The target is the leucine-responsive regulatory protein from Pseudomonadota.

Target sequence: MARPALNRSDRRILEILQGDGRLTNLELAERVSLSPSACLRRVRALEEAGVIRRYAAIVDPGKVGLGLRAFVTVKLEKRGRMPTDVFTKAVQDWPEVVGCHSTTGDMDYLLRVHVEDLEHFSRFVMDSLLKHPGVLDVKSSFVLEEVKETTALPLAHLGT

Starting minibinder sequence: GKKAKASLFMSWNPDKFEESLKHIVEFFELNKDTKYSDLAQQGILLLLWFKKYAGMKDKEQIEILRKAAEEFDPKNRKKAEELLKEL

Here is the predicted structure of the unmutated complex.
Amino acid sequence: MARPALNRSDRRILEILQGDGRLTNLELAERVSLSPSACLRRVRALEEAGVIRRYAAIVDPGKVGLGLRAFVTVKLEKRGRMPTDVFTKAVQDWPEVVGCHSTTGDMDYLLRVHVEDLEHFSRFVMDSLLKHPGVLDVKSSFVLEEVKETTALPLAHLGT
Amino acid sequence: GKKAKASLFMSWNPDKFEESLKHIVEFFELNKDTKYSDLAQQGILLLLWFKKYAGMKDKEQIEILRKAAEEFDPKNRKKAEELLKEL
Repeated sequence: MARPALNRSDRRILEILQGDGRLTNLELAERVSLSPSACLRRVRALEEAGVIRRYAAIVDPGKVGLGLRAFVTVKLEKRGRMPTDVFTKAVQDWPEVVGCHSTTGDMDYLLRVHVEDLEHFSRFVMDSLLKHPGVLDVKSSFVLEEVKETTALPLAHLGT
Repeated sequence: GKKAKASLFMSWNPDKFEESLKHIVEFFELNKDTKYSDLAQQGILLLLWFKKYAGMKDKEQIEILRKAAEEFDPKNRKKAEELLKEL
């Protein structure tokens, strides 16, 4: 797989946009020392190459009433004809689940869950997870404090 | 310190209920007078609810939870009393 050729301006564009995606092209161009037209071409190239996947607002969960965050591990039955793709398709329909990863170790999936409170969480577990065919075990760890959260990827490996 | 070891953890496997009980009761005892007081009370309610769901009737475990609920705020205590009647 060929890695896109990223120049110094591209790295700087990514660093800035990861912090503020609503900058005007003029402001961005000034910060990266490009003409507005050159800057726009580089941004378009990054978008077309899929290096910039999309733009989205980052919402504060507490301010929208999602006061509880949990990490949930799930173990599935591995016997017979209970395929894991049934579970992963079901997860797509569970709005409480904002992330789901297949992981190594004793459990099969790690879910990141946002709910209003423990009562909401209980309904999610009972009505969705425990009722899903083939679920053998569910373990929940509740977040007490968000120590660090960022969408910005570290780009230092791209050099200067 | 010792607070760093108290986590709010729940296994939803009835065979592992004692482990969940231990973790959640410990969290409650350490946090009932902190900013996590309501969360700690809800953790105890979660255990009561799960015992009802799973049909677990161990009297010693129920008594542990009933004693914790005596220290709840009125709203949560009412919820605990309702769940205890069903056990």

However plausible they seem, all structures and binding effects described here are computed predictions, not measurements.

## Round 1: p.Leu8Arg

What does p.Leu8Arg do in the binder's first strand?

It brings a large predicted loss, and the starting design remains the incumbent. Leu8 forms a backbone-to-backbone hydrogen bond with target Phe142 and rests against that residue. The arginine variant cannot be placed reliably on the target, so its contacts are unknown. A long, charged side chain probably suits this hydrophobic spot poorly.

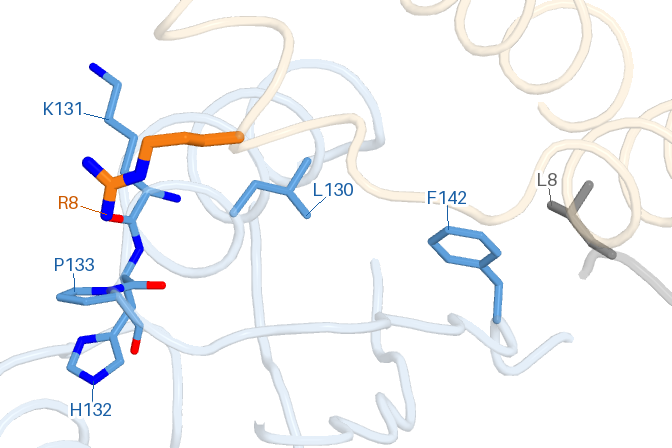
The p.Leu8Arg variant is laid onto the earlier pose, with the old side chain gray, the new one orange, and target residues including Leu130, Lys131 and Phe142 blue. Throughout, dashed lines are the polar contacts of just the one model drawn; the text counts only contacts that most of the models share.

## Round 2: p.Phe27Leu

How does p.Phe27Leu fare in the binder's first helix?

The variant is inferior by the score and is dropped. Phe27 lies against target Leu144, whereas leucine makes no consistent target contact, perhaps for lack of reach. Other contacts shift too: binder Leu39 moves from target Leu118 to Leu144, and binder Leu46 picks up Leu118. This rearrangement apparently does not make up for the missing ring.

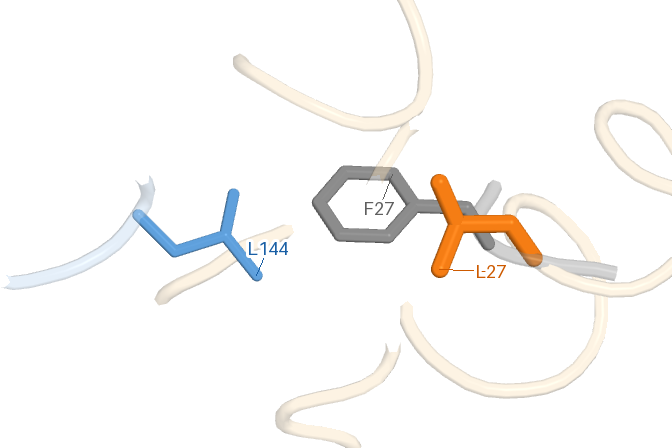
The site of p.Phe27Leu is shown with target Leu144.

## Round 3: p.Gly43Ala

What follows when p.Gly43Ala adds a methyl group to the binder's second helix?

The result is a predicted gain, and this variant becomes the incumbent. Glycine and alanine both only graze target Leu118, so the contacts do not explain the difference. Alanine favors helices more than flexible glycine does, and it may steady the helix that presents binder Leu39, Gln42 and Leu46 to the target.

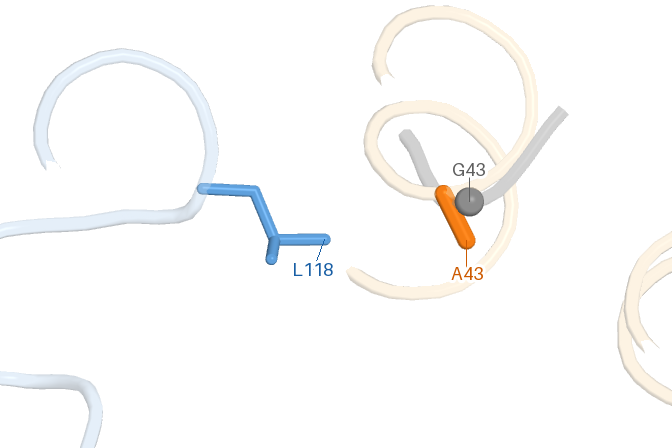
Target Leu118 appears beside the p.Gly43Ala substitution.

## Round 4: p.Tyr53Met

Farther along the same helix, what is the effect of p.Tyr53Met?

It is predicted to impair binding, so Tyr53 stays. The tyrosine sits against target Met126 and Leu130, while methionine only brushes Met126. Contacts also disappear between binder Leu46 and target Phe142, and between binder Trp49 and target Glu119. A broad, rigid ring seems to cover this nonpolar patch better than a slim, flexible chain.

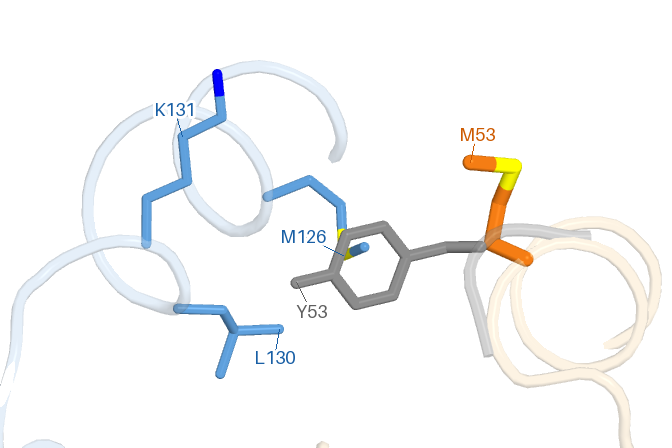
This view of p.Tyr53Met includes target Met126, Leu130 and Lys131.

## Round 5: p.Leu46Glu

How does the design respond to p.Leu46Glu, which puts an acid in the second helix?

It is expected to be a much weaker binder, and the incumbent stands. Leu46 touches target Ser122 and Phe142. Glutamate meets Leu118 and Ser122, hydrogen bonding to the serine, but leaves Phe142. Binder Trp12, Leu39 and Trp49 also lose their respective contacts with target Leu130, Leu118 and Glu119. The new hydrogen bond probably cannot repay the cost of placing a charge among hydrophobic residues.

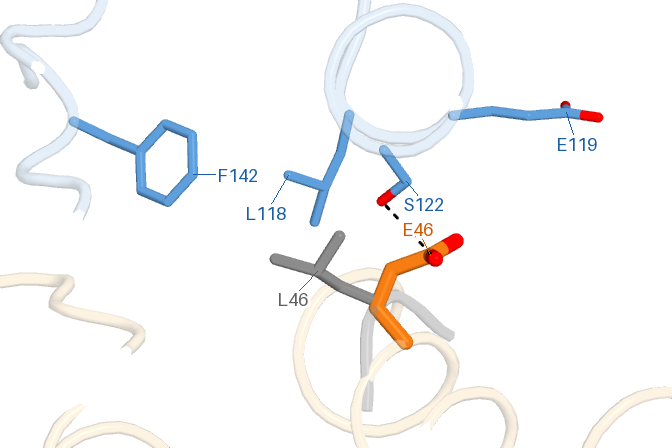
Target Leu118, Glu119, Ser122 and Phe142 are drawn around p.Leu46Glu.

## Round 6: p.Ala43Pro

What happens when p.Ala43Pro changes the alanine now carried in the second helix?

The variant is far inferior by the score, and Ala43 is retained. Alanine makes only glancing contact with target Leu118, yet with proline no dependable bound arrangement emerges. Proline lacks the amide hydrogen needed for helical hydrogen bonding, so the likely cause is distortion of a helix that supplies much of the interface.

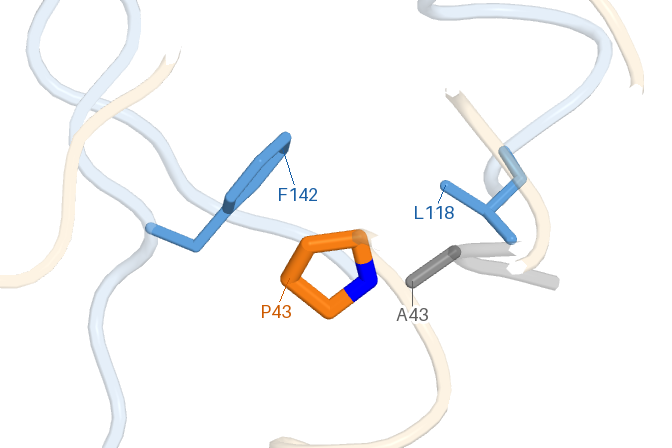
The p.Ala43Pro site is pictured with target Leu118 and Phe142.

## Round 7: p.Leu8Phe

How does an aromatic ring, introduced by p.Leu8Phe, suit the binder's first strand?

It gives a predicted loss and is not kept. Phenylalanine still leans on target Phe142, as leucine does, but the backbone hydrogen bond to that residue is gone. The bulkier side chain may nudge the strand out of alignment, which suggests that hydrophobicity alone is not enough here.

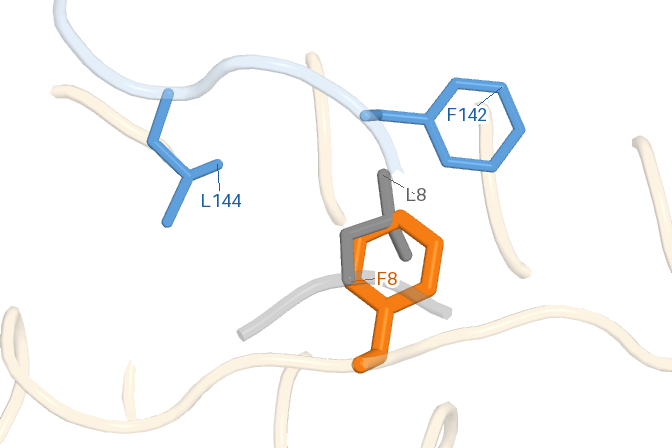
The p.Leu8Phe substitution is shown alongside target Phe142 and Leu144.

## Round 8: p.Ser11Asp

What comes of placing a negative charge on that strand with p.Ser11Asp?

The substitution is predicted to improve binding and joins Ala43 in the incumbent. Ser11 only skims target Asp137, Val138 and Lys139, whereas aspartate forms a salt bridge with Lys139. It also lies near the similarly charged Asp137, but attraction to the lysine appears to outweigh that repulsion.

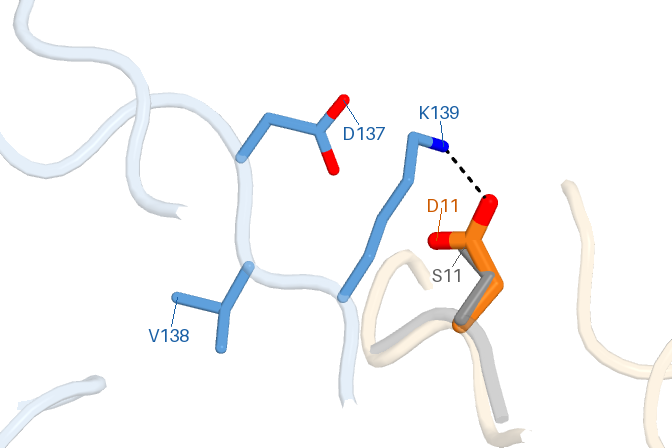
Target Asp137, Val138 and Lys139 accompany p.Ser11Asp in this view.

## Round 9: p.Lys2Glu

What does the charge reversal p.Lys2Glu do in the loop at the binder's amino terminus?

Predicted binding is essentially unchanged, and the incumbent keeps Lys2. Neither lysine nor glutamate maintains contact with the target. With no partner across the interface, the sign of the charge presumably matters little.

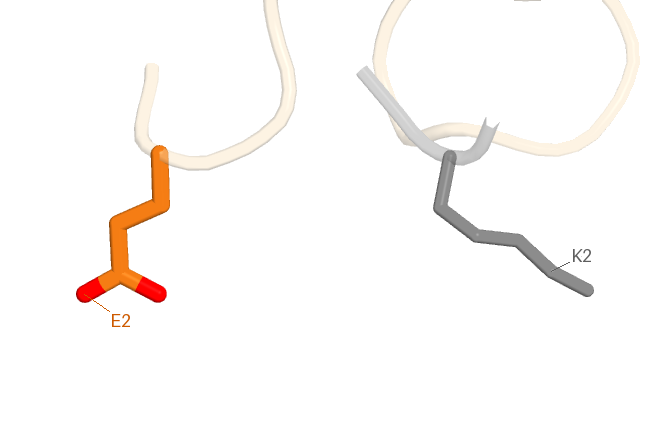
For p.Lys2Glu, the old binder is laid onto the new pose, with no target residue near enough to draw.

## Round 10: p.Leu46Met

In the binder's second helix, how does p.Leu46Met compare with the incumbent?

It is superior by the score and is carried forward with Ala43 and Asp11. In the incumbent's model, Leu46 rests on target Phe142. Methionine preserves that contact and adds target Leu118. Its longer, unbranched, nonpolar chain seems able to span the space between the target's helix and strand.

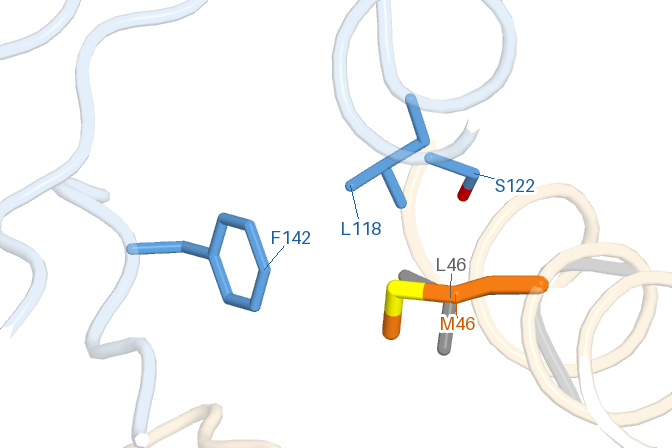
The p.Leu46Met site appears with target Leu118, Ser122 and Phe142.

## Round 11: p.Leu8Pro

Where does p.Leu8Pro, in the first strand, leave the design?

This variant is expected to be a weaker binder, so Leu8 remains. Both the backbone hydrogen bond and the packing with target Phe142 vanish, leaving a faint touch on target Ser140. Proline cannot donate a backbone hydrogen bond and restricts strand geometry, either of which could disturb the pairing.

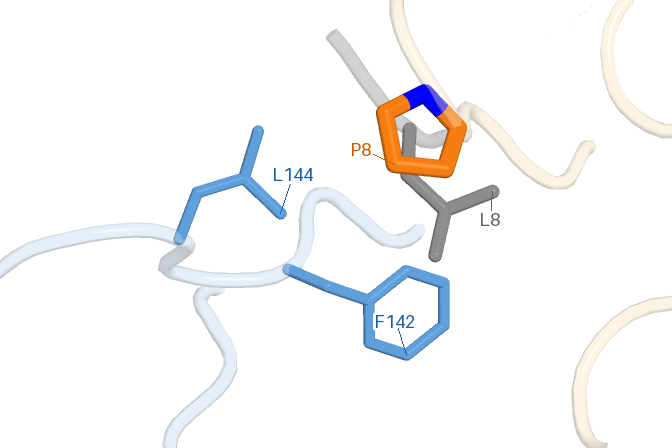
Target Phe142 and Leu144 are displayed with p.Leu8Pro.

## Round 12: p.Leu8Trp

What is the outcome of p.Leu8Trp at the same strand position?

A predicted loss leaves the incumbent in place. Like phenylalanine, tryptophan stays against target Phe142 but gives up the backbone hydrogen bond that leucine makes. Taken together, the variants at this position suggest a preference for a moderately sized hydrophobic residue that lets the two backbones pair.

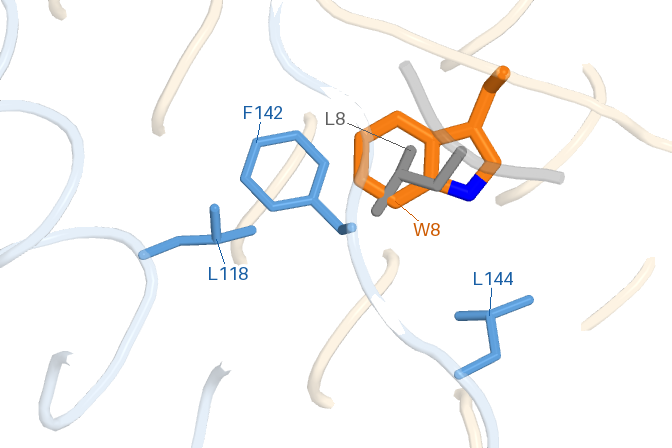
This close-up shows p.Leu8Trp with target Leu118, Phe142 and Leu144.

## Round 13: p.Met46Val

How does the shorter, branched side chain of p.Met46Val perform in the second helix?

Valine is predicted to impair binding, and Met46 is kept. Methionine reaches both target Leu118 and Phe142, while valine reaches only Leu118. It is probably too short to bridge the pair, and its lower helix propensity may add to the cost.

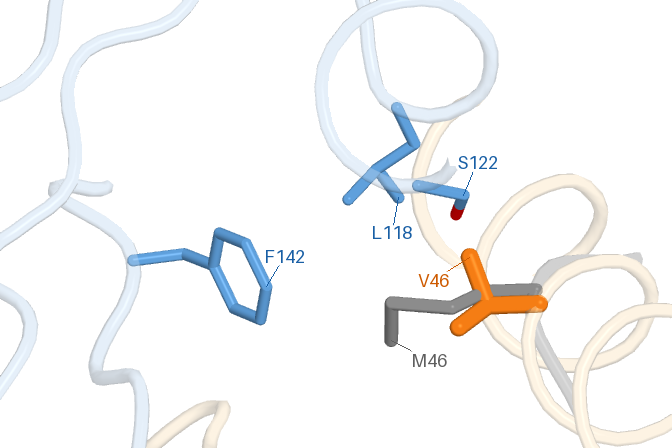
Target Leu118, Ser122 and Phe142 are shown at the p.Met46Val site.

## Round 14: p.Tyr36Leu

What does p.Tyr36Leu do in the loop between the binder's first two helices?

It produces a large predicted loss and is set aside. Tyr36 nestles against target Leu144, but the leucine variant yields no trustworthy model of the complex, so its contacts cannot be compared. Tyrosine may provide a flat packing surface, or support for the loop, that leucine cannot.

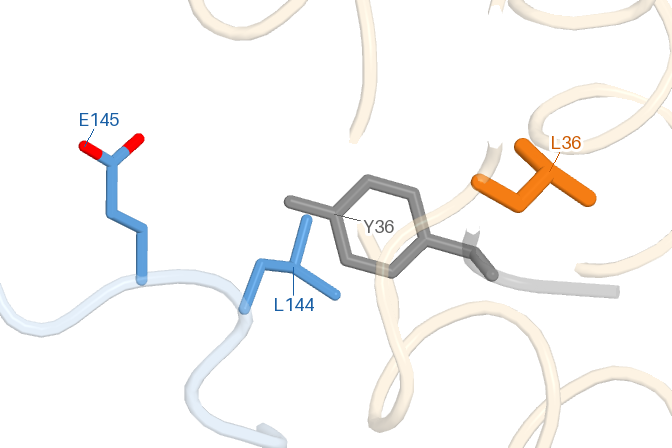
The p.Tyr36Leu substitution is drawn with target Leu144 and Glu145.

## Round 15: p.Tyr36Phe

What happens if p.Tyr36Phe removes just the hydroxyl from that loop residue?

The two designs are about level by the score, and the incumbent retains Tyr36. Phenylalanine lies against target Leu144 as tyrosine does. Set beside the leucine result, this implies that the aromatic ring matters and the hydroxyl contributes little.

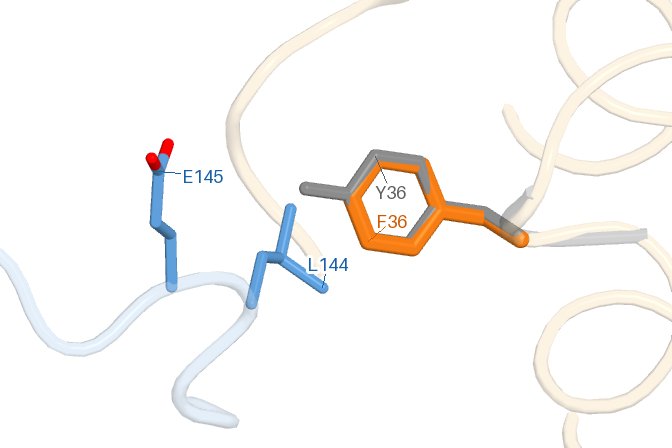
Target Leu144 and Glu145 appear next to p.Tyr36Phe.

## The resulting design

The best design overall carries p.Ser11Asp + p.Gly43Ala + p.Leu46Met and is expected to be a much stronger binder than the starting design. Its interface is modelled with confidence.

Final sequence: GKKAKASLFMDWNPDKFEESLKHIVEFFELNKDTKYSDLAQQAILMLLWFKKYAGMKDKEQIEILRKAAEEFDPKNRKKAEELLKEL

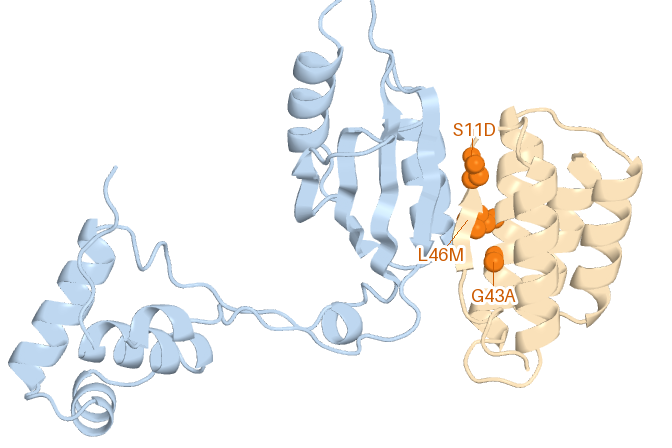
The whole final complex shows the target in pale blue, the binder in pale orange, and the side chains that differ from the start as orange spheres.

## What this target wants from a binder

The predictions favor a binder that pairs with the target's strand, through backbone hydrogen bonds from binder Leu8, Met10 and Trp12 to target Phe142, Ser140 and Val138, respectively. Leucine is the best residue tried at position 8, and aspartate at 11 adds a salt bridge to target Lys139. Binder Trp12 also settles among target Phe121, Ser122, Val125, Met126 and Leu130, although no round tests it.

Around this pairing, the models prefer broad nonpolar coverage: aromatic rings at binder positions 27 and 36 against target Leu144, tyrosine at 53 over target Met126 and Leu130, and methionine at 46 spanning target Leu118 and Phe142. Alanine is favored at binder position 43, probably for helix stability. Binder Leu39 and Gln42 meet target Leu118, while binder Trp49 and Lys79 engage target Glu119, but their individual importance is untested.

The predictions argue against arginine or bulky rings at binder position 8, proline at 8 or 43, glutamate or valine at 46, and replacing the rings with leucine at 27 or 36 or with methionine at 53.